# Fitting a nanobody to an acidic helical surface

A surface crowded with glutamate and aspartate poses a chemical problem: carboxylates are comfortable in water, so a binder that covers them must compensate with salt bridges or hydrogen bonds while also fitting the nonpolar patches between them. Here that surface belongs to an ATP-dependent protease La domain protein from Solirubrobacterales.

Target sequence: MFLEDDEAEELVDEEAQSEAREAYAELVEQATDKELTPEELAELSAYGMAATVDFGLDAKQGLLDLRSENARLRLVTRLFRAATKRLDFIERAQARARSNGKVRFG

Starting nanobody: EVQLVESGGGLVQAGGSLGLSCSASGLTSRIYRMGWYRQAPGKQREFVARISSFGRAKYADTVKGRFTISRDNAKNTVYLQMNSLKPEDTAVYYCSSFTFSGKEYWGQGTLVTVSS

Predicted starting complex, target first:
Amino acid sequence: MFLEDDEAEELVDEEAQSEAREAYAELVEQATDKELTPEELAELSAYGMAATVDFGLDAKQGLLDLRSENARLRLVTRLFRAATKRLDFIERAQARARSNGKVRFG
Amino acid sequence: EVQLVESGGGLVQAGGSLGLSCSASGLTSRIYRMGWYRQAPGKQREFVARISSFGRAKYADTVKGRFTISRDNAKNTVYLQMNSLKPEDTAVYYCSSFTFSGKEYWGQGTLVTVSS
């Protein structure tokens, strides 16, 4: 038995889904210190994950223009990873600023 | 087919230490959390410790300060270092795995006996 190409193209790519959910979970843990539950993860789509994060209108419009869930999953993966990098950069910059401000000579 | 295999169980004197490990194989999705539960004879299974793929660990109050959970993401392996063991720690210890697909998997358990 074999699947037709059209049916195979409509299937969710499990690697893309896992990658997107991983990138999302990392962002959520870093930003909120909260773990996702099994029930939450089982229901996450690209739209569902994107709805909880403030990407701005251009990124959300780009997501809405995609016709494929797999394409949306790959896009949100890149967006979440970029957001996590920005958050990490901000946190490191804040840690340096607090260290300089808390170090007193005298 | 997903399999979780625990190892490291055995007999140890009270006050002693023991290390458990659990390896996952056959996965089609990435692991989010791995953890340990335990069940003593005649008692309900209880949470011991868990750790996410990002390194966030949580512990039951009864083991905090004595047990340390860690993981090697590349090997899909979780470890539980148990120190200052008490007879009350005697149980079958079960490994659990929770993937980003939302599926949970369980090992068959490894017996830890702590003698007084």
């Amino acid at each position: 038995m074999f699947l037709e190409d059209d049916e195979a193209e409509e299937l969710v790519d499990e690697e893309a889904q896992s990658e997107a959910r991983e990138a999302y979970a990392e962002l959520v843990e870093q930003a909120t210190d909260k773990e996702l539950t099994p029930e939450e993860l089982a229901e996450l789509s690209a739209y569902g994950m994107a709805a909880t994060v403030d990407f701005g209108l251009d990124a959300k419009q780009g997501l809405l223009d995609l016709r494929s869930e797999n394409a949306r999953l790959r896009l949100v993966t890149r967006l979440f990873r970029a957001a996590t990098k920005r958050l990490d950069f901000i946190e490191r910059a804040q840690a340096r600023a607090r260290s300089n401000g808390k170090v007193r000579f005298g | 087919e997903v399999q979780l295999v625990e190892s490291g169980g055995g007999l140890v004197q009270a006050g002693g230490s023991l290390g458990l490990s659990c390896s996952a194989s056959g996965l089609t999705s990435r692991i989010y959390r791995m953890g340990w539960y335990r069940q003593a004879p005649g008692k309900q299974r209880e949470f011991v410790a868990r750790i996410s793929s990002f390194g966030r660990a949580k512990y039951a109050d009864t083991v905090k300060g004595r047990f340390t959970i860690s993981r090697d993401n590349a090997k899909n392996t979780v470890y539980l270092q148990m120190n200052s063991l008490k007879p009350e720690d005697t149980a079958v210890y079960y490994c659990s795995s929770f993937t980003f697909s939302g599926k949970e998997y369980w090992g068959q358990g490894t017996l830890v006996t702590v003698s007084s």

Every structure here is predicted, and every binding outcome is computed from those structures rather than measured. Numbering is sequential along each chain, with no antibody scheme. Residues belong to the binder unless marked as the target's.

Initially, R30, R33, R50 and R56 pair with target carboxylates, while Y32, F54, F98 and F100 supply aromatic packing. These lie in the three binding loops, CDR1, CDR2 and CDR3. Each design is made from, and compared with, the best so far, called the working design.

## F54->W/G102->A

Q: True or false: F54->W/G102->A is predicted to cost the binder some of its binding.

A: False; it gains predicted binding. In CDR2, the larger W54 ring keeps phenylalanine's contacts with target A25, E26 and E29 but leaves target E22. In CDR3, A102 sets a methyl against target A42, which glycine only grazes. Either could improve packing, although Y32 loses its hydrogen bond to target E29. Both mutations enter the working design.

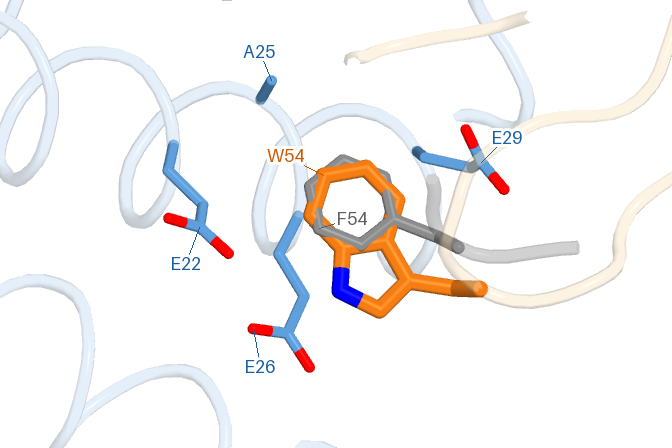
F54->W beside target E22, A25, E26 and E29, with the old side chain gray, the new one orange and target residues blue. Only one of the repeated predictions is pictured each time, with dashes for its possible hydrogen bonds; some don't hold up in repeat predictions, and the text doesn't count them.

## Y32->M/A102->Y

Q: Does Y32->M/A102->Y do anything to predicted binding at all?

A: Yes, it weakens it greatly. In the working design, Y32 of CDR1 rests on target A25 and L36 and hydrogen-bonds to the latter's backbone. Methionine lacks the ring and hydroxyl, while Y102 might crowd target A42. The variant has no reliable placement, so these explanations are inferences.

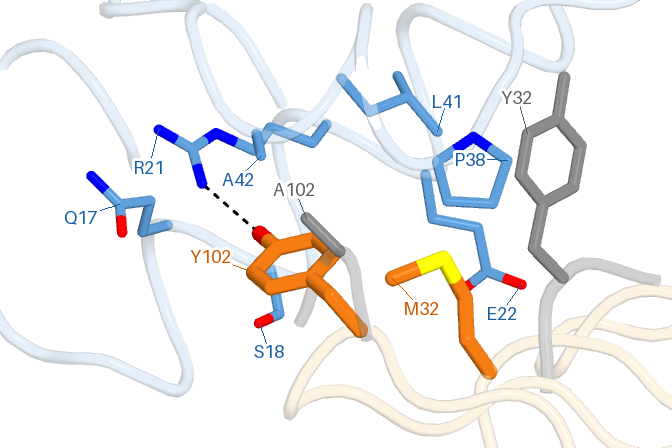
Y32->M/A102->Y, shown with target R21, E22, P38, L41 and A42.

## Y32->H/A102->N

Q: Is the Y32->H/A102->N variant expected to hold onto the target as well as before?

A: No, it is expected to hold far less well. H32 only brushes target A25, L36 and L41 and loses the backbone hydrogen bond, perhaps because histidine is too short. N102 gives up target A42 for glancing contact with target P38 and E39.

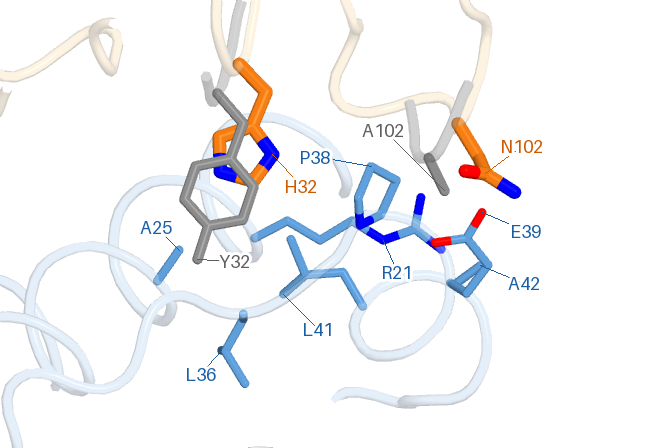
Y32->H/A102->N among target A25, L36, P38, E39, L41 and A42.

## S52->R/S101->W

Q: How does S52->R/S101->W alter the way the binder recognises the target?

A: Predicted recognition worsens sharply, and no dependable complex emerges. Beforehand, S52 in CDR2 hydrogen-bonds to target E29, and S101 in CDR3 skims target R21. Both replacements are much larger and may not fit, however attractive arginine's charge looks here.

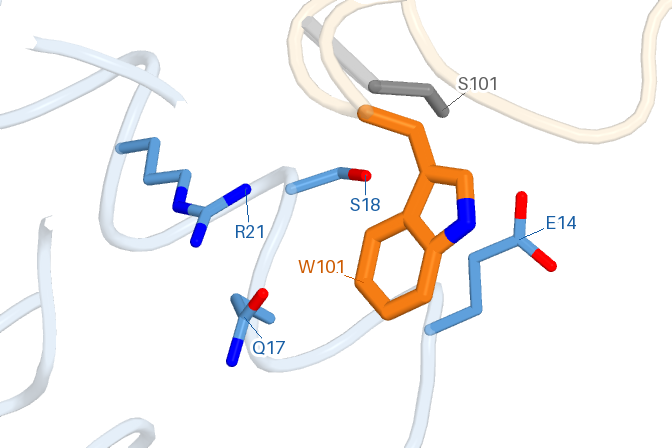
S101->W near target E14, Q17, S18 and R21.

## R30->L/F100->H

Q: Does the R30->L/F100->H variant lose affinity for the target?

A: Yes, much predicted affinity is lost. Leucine cannot reproduce the salt bridges from R30 in CDR1 to target E15 and E22. Histidine is smaller and more polar than F100, which lies along target S18, R21 and E22. With the variant's position uncertain, neither change can be singled out.

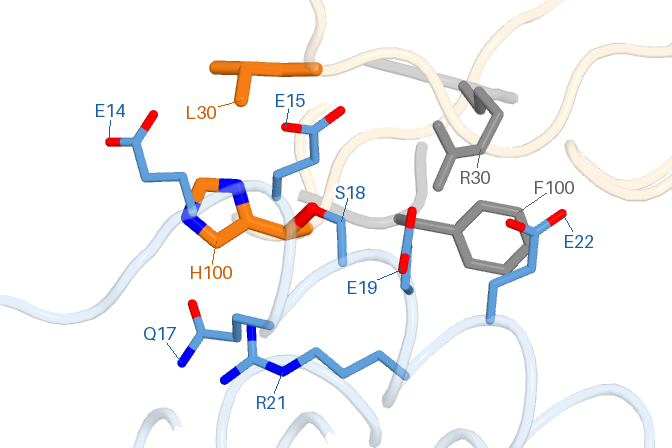
R30->L/F100->H alongside target E15, S18, E19, R21 and E22.

## Y32->R/F100->Y

Q: True or false: Y32->R/F100->Y is predicted to cost the binder some binding.

A: True, the predicted loss is large. No trustworthy arrangement is found. Arginine would bring a charge to the nonpolar patch at target A25 and L36, which plausibly suits a ring better, while Y100 adds a hydroxyl that needs accommodating.

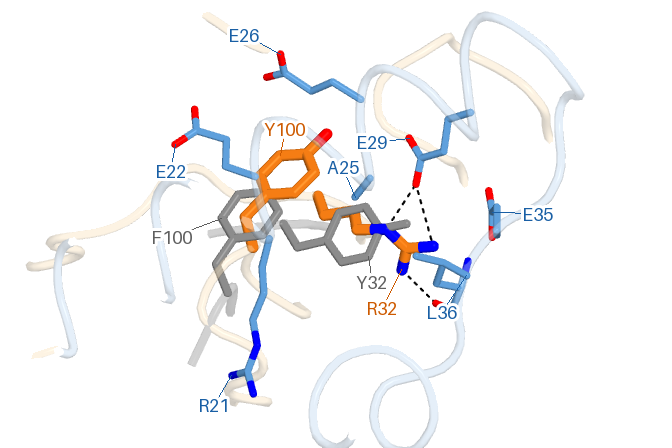
Y32->R/F100->Y with target R21, E22, A25, E29 and L36.

## W54->F/F100->Y

Q: Does W54->F/F100->Y do anything to modelled binding?

A: Yes, it weakens it. F54 regains target E22, and Y100 keeps the contacts of F100, including the backbone hydrogen bond with target R21, while adding target L41. R30 stops packing against target E22, but overall the contacts do not explain the decline.

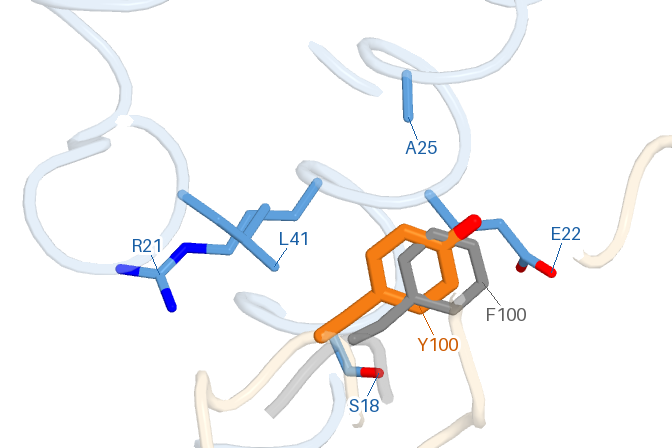
F100->Y beside target S18, R21, E22, A25 and L41.

## F100->R/S101->T

Q: Does the F100->R/S101->T variant still hold onto the target as well as before?

A: No, its predicted hold is far weaker, with no settled binding mode. Arginine replaces a flat, nonpolar ring with a positive charge near target R21, possibly causing repulsion. T101 also adds a branch where serine hardly meets the target.

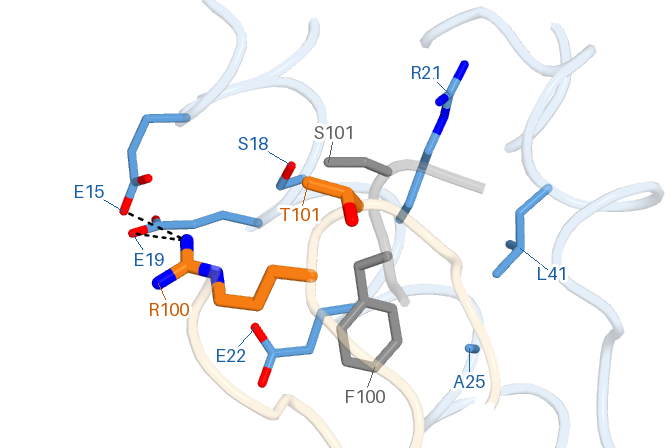
F100->R/S101->T near target S18, R21, E22, A25 and L41.

## W54->F/R56->Y

Q: How does W54->F/R56->Y alter recognition of the target?

A: Predicted recognition worsens. R56 in CDR2 forms a salt bridge with target D33 and a hydrogen bond to the backbone of target E29; Y56 merely leans on target E29 and Q30. F54 trades target E29 for target E22. The lost charge pair is a plausible cause, though it is not isolated.

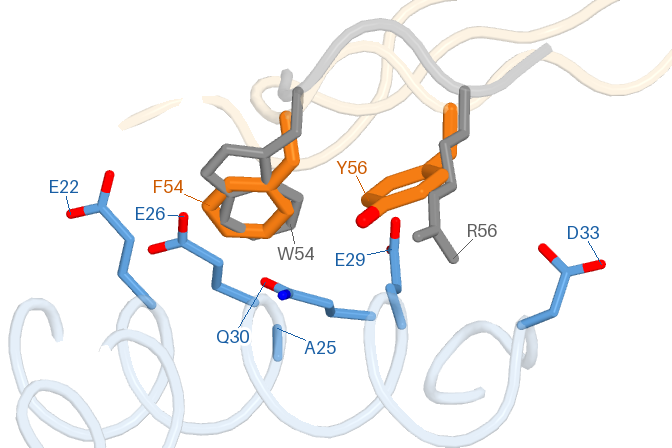
W54->F/R56->Y with target E22, A25, E26, E29, Q30 and D33.

## Y32->T/S101->T

Q: Does the Y32->T/S101->T variant lose affinity?

A: Yes, predicted affinity falls steeply. Threonine retains a hydroxyl at position 32 but is probably too short to reach the backbone of target L36. The binder cannot be placed reliably, leaving the effect of T101 near target R21 unknown.

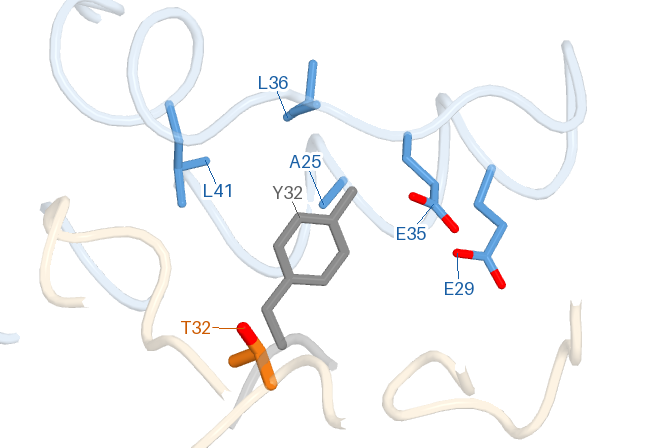
Y32->T laid onto the earlier design's pose, with target A25, E29, E35, L36 and L41.

## S52->N/S101->A

Q: True or false: S52->N/S101->A is expected to cost the binder some binding.

A: False; it gains predicted binding. N52 keeps serine's hydrogen bond to target E29 and adds one to target E35, suggesting that its amide suits the gap between these carboxylates. A101 stays peripheral, near target S18 and R21. Elsewhere, R56 gains a salt bridge to target E29, and R30 loses its bridge to target E15. Both mutations join the working design.

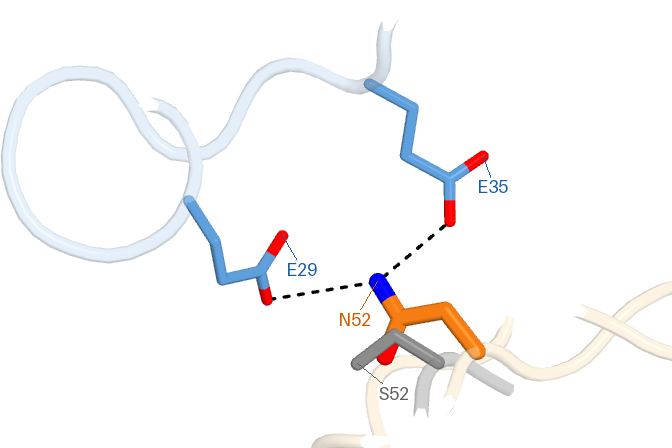
S52->N with target E29 and E35.

## R56->Y/F100->A

Q: Does R56->Y/F100->A do anything to computed binding at all?

A: Yes, it weakens it severely, leaving no credible docked structure. Tyrosine cannot keep the salt bridge from R56 to target E29, and alanine removes the ring resting against target E22. The design probably loses support in CDR2 and CDR3 together.

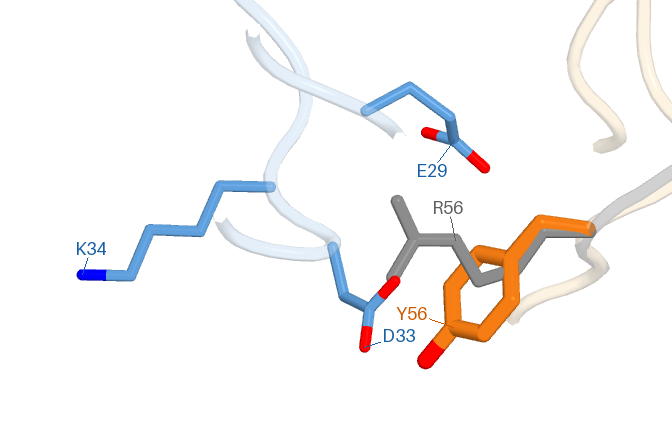
R56->Y laid onto the earlier design's pose, with target E29, D33 and K34.

## R30->Q/Y32->H

Q: Is the R30->Q/Y32->H variant predicted to hold on as well as before?

A: No, far less well. Neutral glutamine cannot form the salt bridge that R30 makes with target E22, and histidine may not span target A25, L36 and L41 as tyrosine does. The new contacts are too uncertain to interpret.

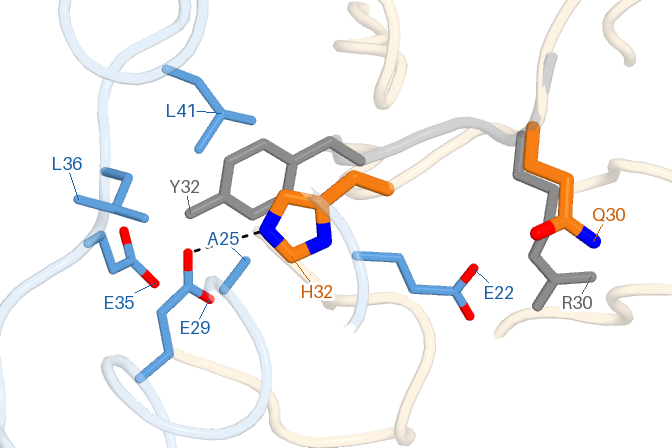
R30->Q/Y32->H among target E22, A25, E29, L36 and L41.

## Y32->R/N52->P

Q: How does Y32->R/N52->P alter the way the binder recognises the target?

A: Modelled recognition becomes much worse, with no clear binding orientation. The ring against target A25, L36 and L41 is gone. Proline cannot donate asparagine's hydrogen bonds to target E29 and E35, and it may also distort CDR2.

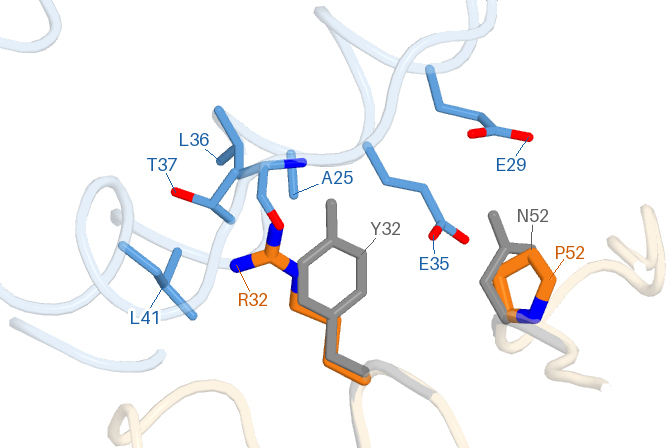
Y32->R/N52->P laid onto the earlier design's pose, with target A25, E29, E35, L36 and L41.

## F100->V/A102->P

Q: Does the F100->V/A102->P variant lose affinity for the target?

A: Yes, predicted affinity drops greatly. V100 touches target S18 and E22 but loses the backbone hydrogen bond with target R21. P102 extends alanine's contact with target A42 to target P38 and L41. The binder shifts, however, breaking the Y32 bond to target L36 and the R33 salt bridge to target E35. The new contacts apparently fail to compensate.

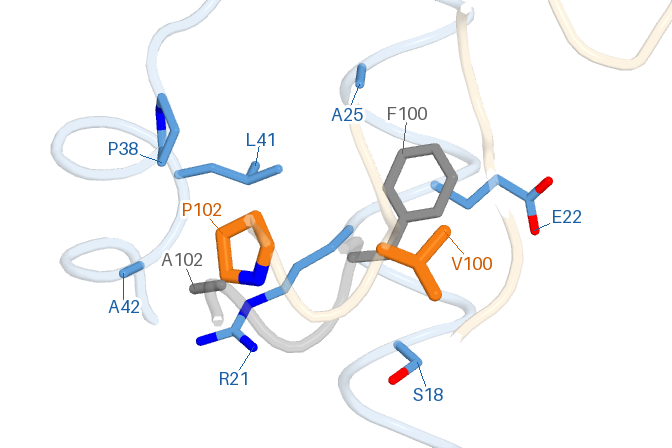
F100->V/A102->P beside target S18, R21, E22, P38, L41 and A42.

## R33->Y/W54->F

Q: True or false: R33->Y/W54->F is predicted to cost the binder some binding.

A: False; predicted binding improves. In CDR1, Y33 gives up arginine's salt bridge to target E35 but lies against target E35 and P38, keeping a hydrogen bond to the backbone of target L36. R50 still pairs with target E35, which may make the trade affordable. F54 touches the same residues as W54. The contacts point toward Y33 without isolating it, and both mutations enter the working design.

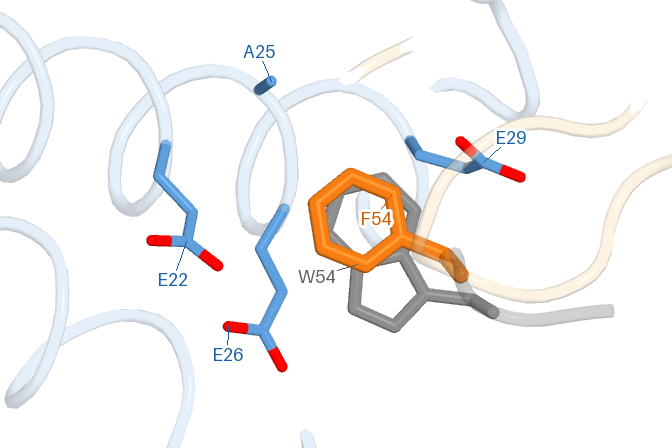
W54->F beside target E22, A25, E26 and E29.

## Y33->I/A101->S

Q: Does Y33->I/A101->S do anything to predicted binding?

A: Yes, it weakens it. I33 scarcely reaches target E35 and loses both the packing against target P38 and the bond to target L36. S101, like alanine, remains marginal, so the missing tyrosine is the likelier cause.

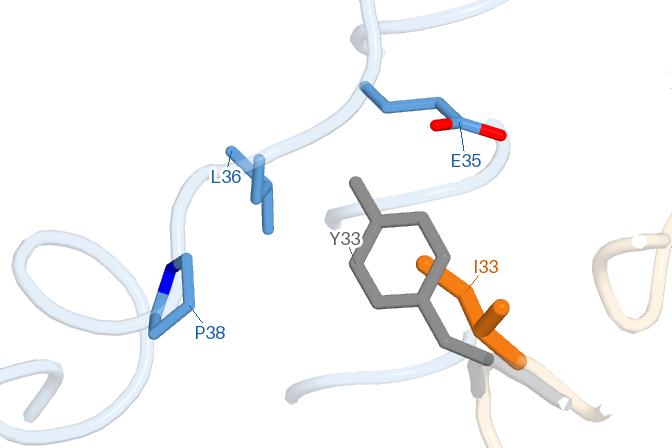
Y33->I near target E35, L36 and P38.

## R30->S/F98->Y

Q: Does the R30->S/F98->Y variant still hold onto the target as well as before?

A: Yes, its predicted hold is about the same. S30 replaces the salt bridge to target E22 with a hydrogen bond and removes a positive charge near target R81. In CDR3, Y98 stays against target P38 and L41 and adds a hydrogen bond to that proline's backbone. Gains and losses may cancel, or both may be small. The working design stays unchanged.

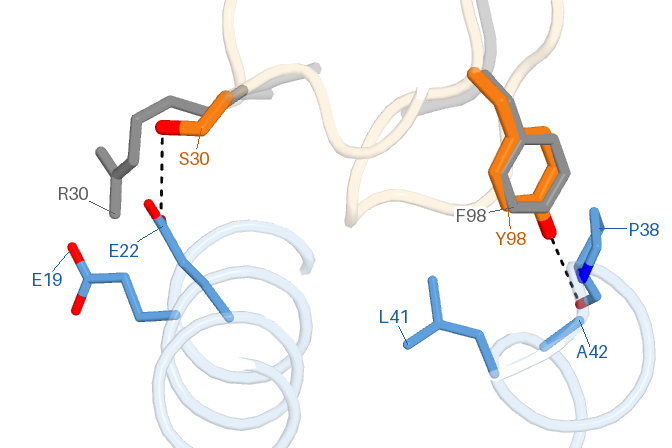
R30->S/F98->Y with target E19, E22, P38, L41 and A42.

## What this target wants

The best design overall carries R33->Y/S52->N/S101->A/G102->A, with position 54 back at phenylalanine. Its predicted binding is far better than the starting nanobody's, and its interface is modelled with confidence.

Final sequence: EVQLVESGGGLVQAGGSLGLSCSASGLTSRIYYMGWYRQAPGKQREFVARINSFGRAKYADTVKGRFTISRDNAKNTVYLQMNSLKPEDTAVYYCSSFTFAAKEYWGQGTLVTVSS

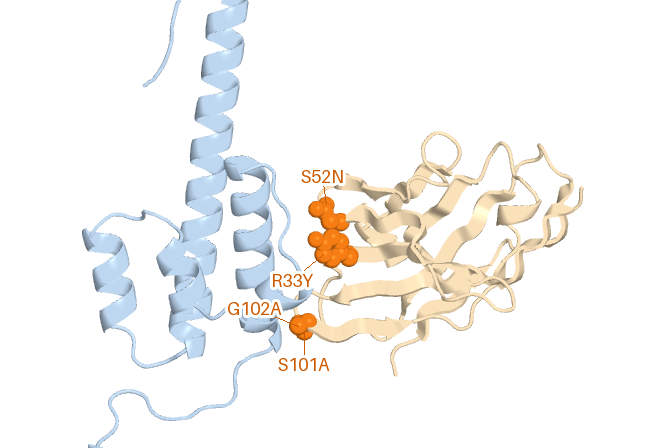
The whole final complex, with the target pale blue, the binder pale orange and side chains that differ from the start as orange spheres.

Because mutations come in pairs, lessons about single positions are inferences. The predictions favor aromatic packing, especially Y32 against target A25, L36 and L41, and F100 along target S18, R21 and E22. Every design replacing either fares worse. Y33 extends this packing and, like Y32, hydrogen-bonds to the target backbone. Position 54 accommodates phenylalanine or tryptophan, and position 98 phenylalanine or tyrosine.

Around the rings, the predictions favor well-placed partners for target E29, D33 and E35: an amide at 52 and arginines at 50 and 56. Position 30 can manage with serine, at least alongside Y98, and small alanines suit the edge at 101 and 102.

The predictions discourage bulk at that edge, tyrosine at 56, and adding arginine simply because the target is acidic: designs with it at 32, 52 or 100 all fare far worse.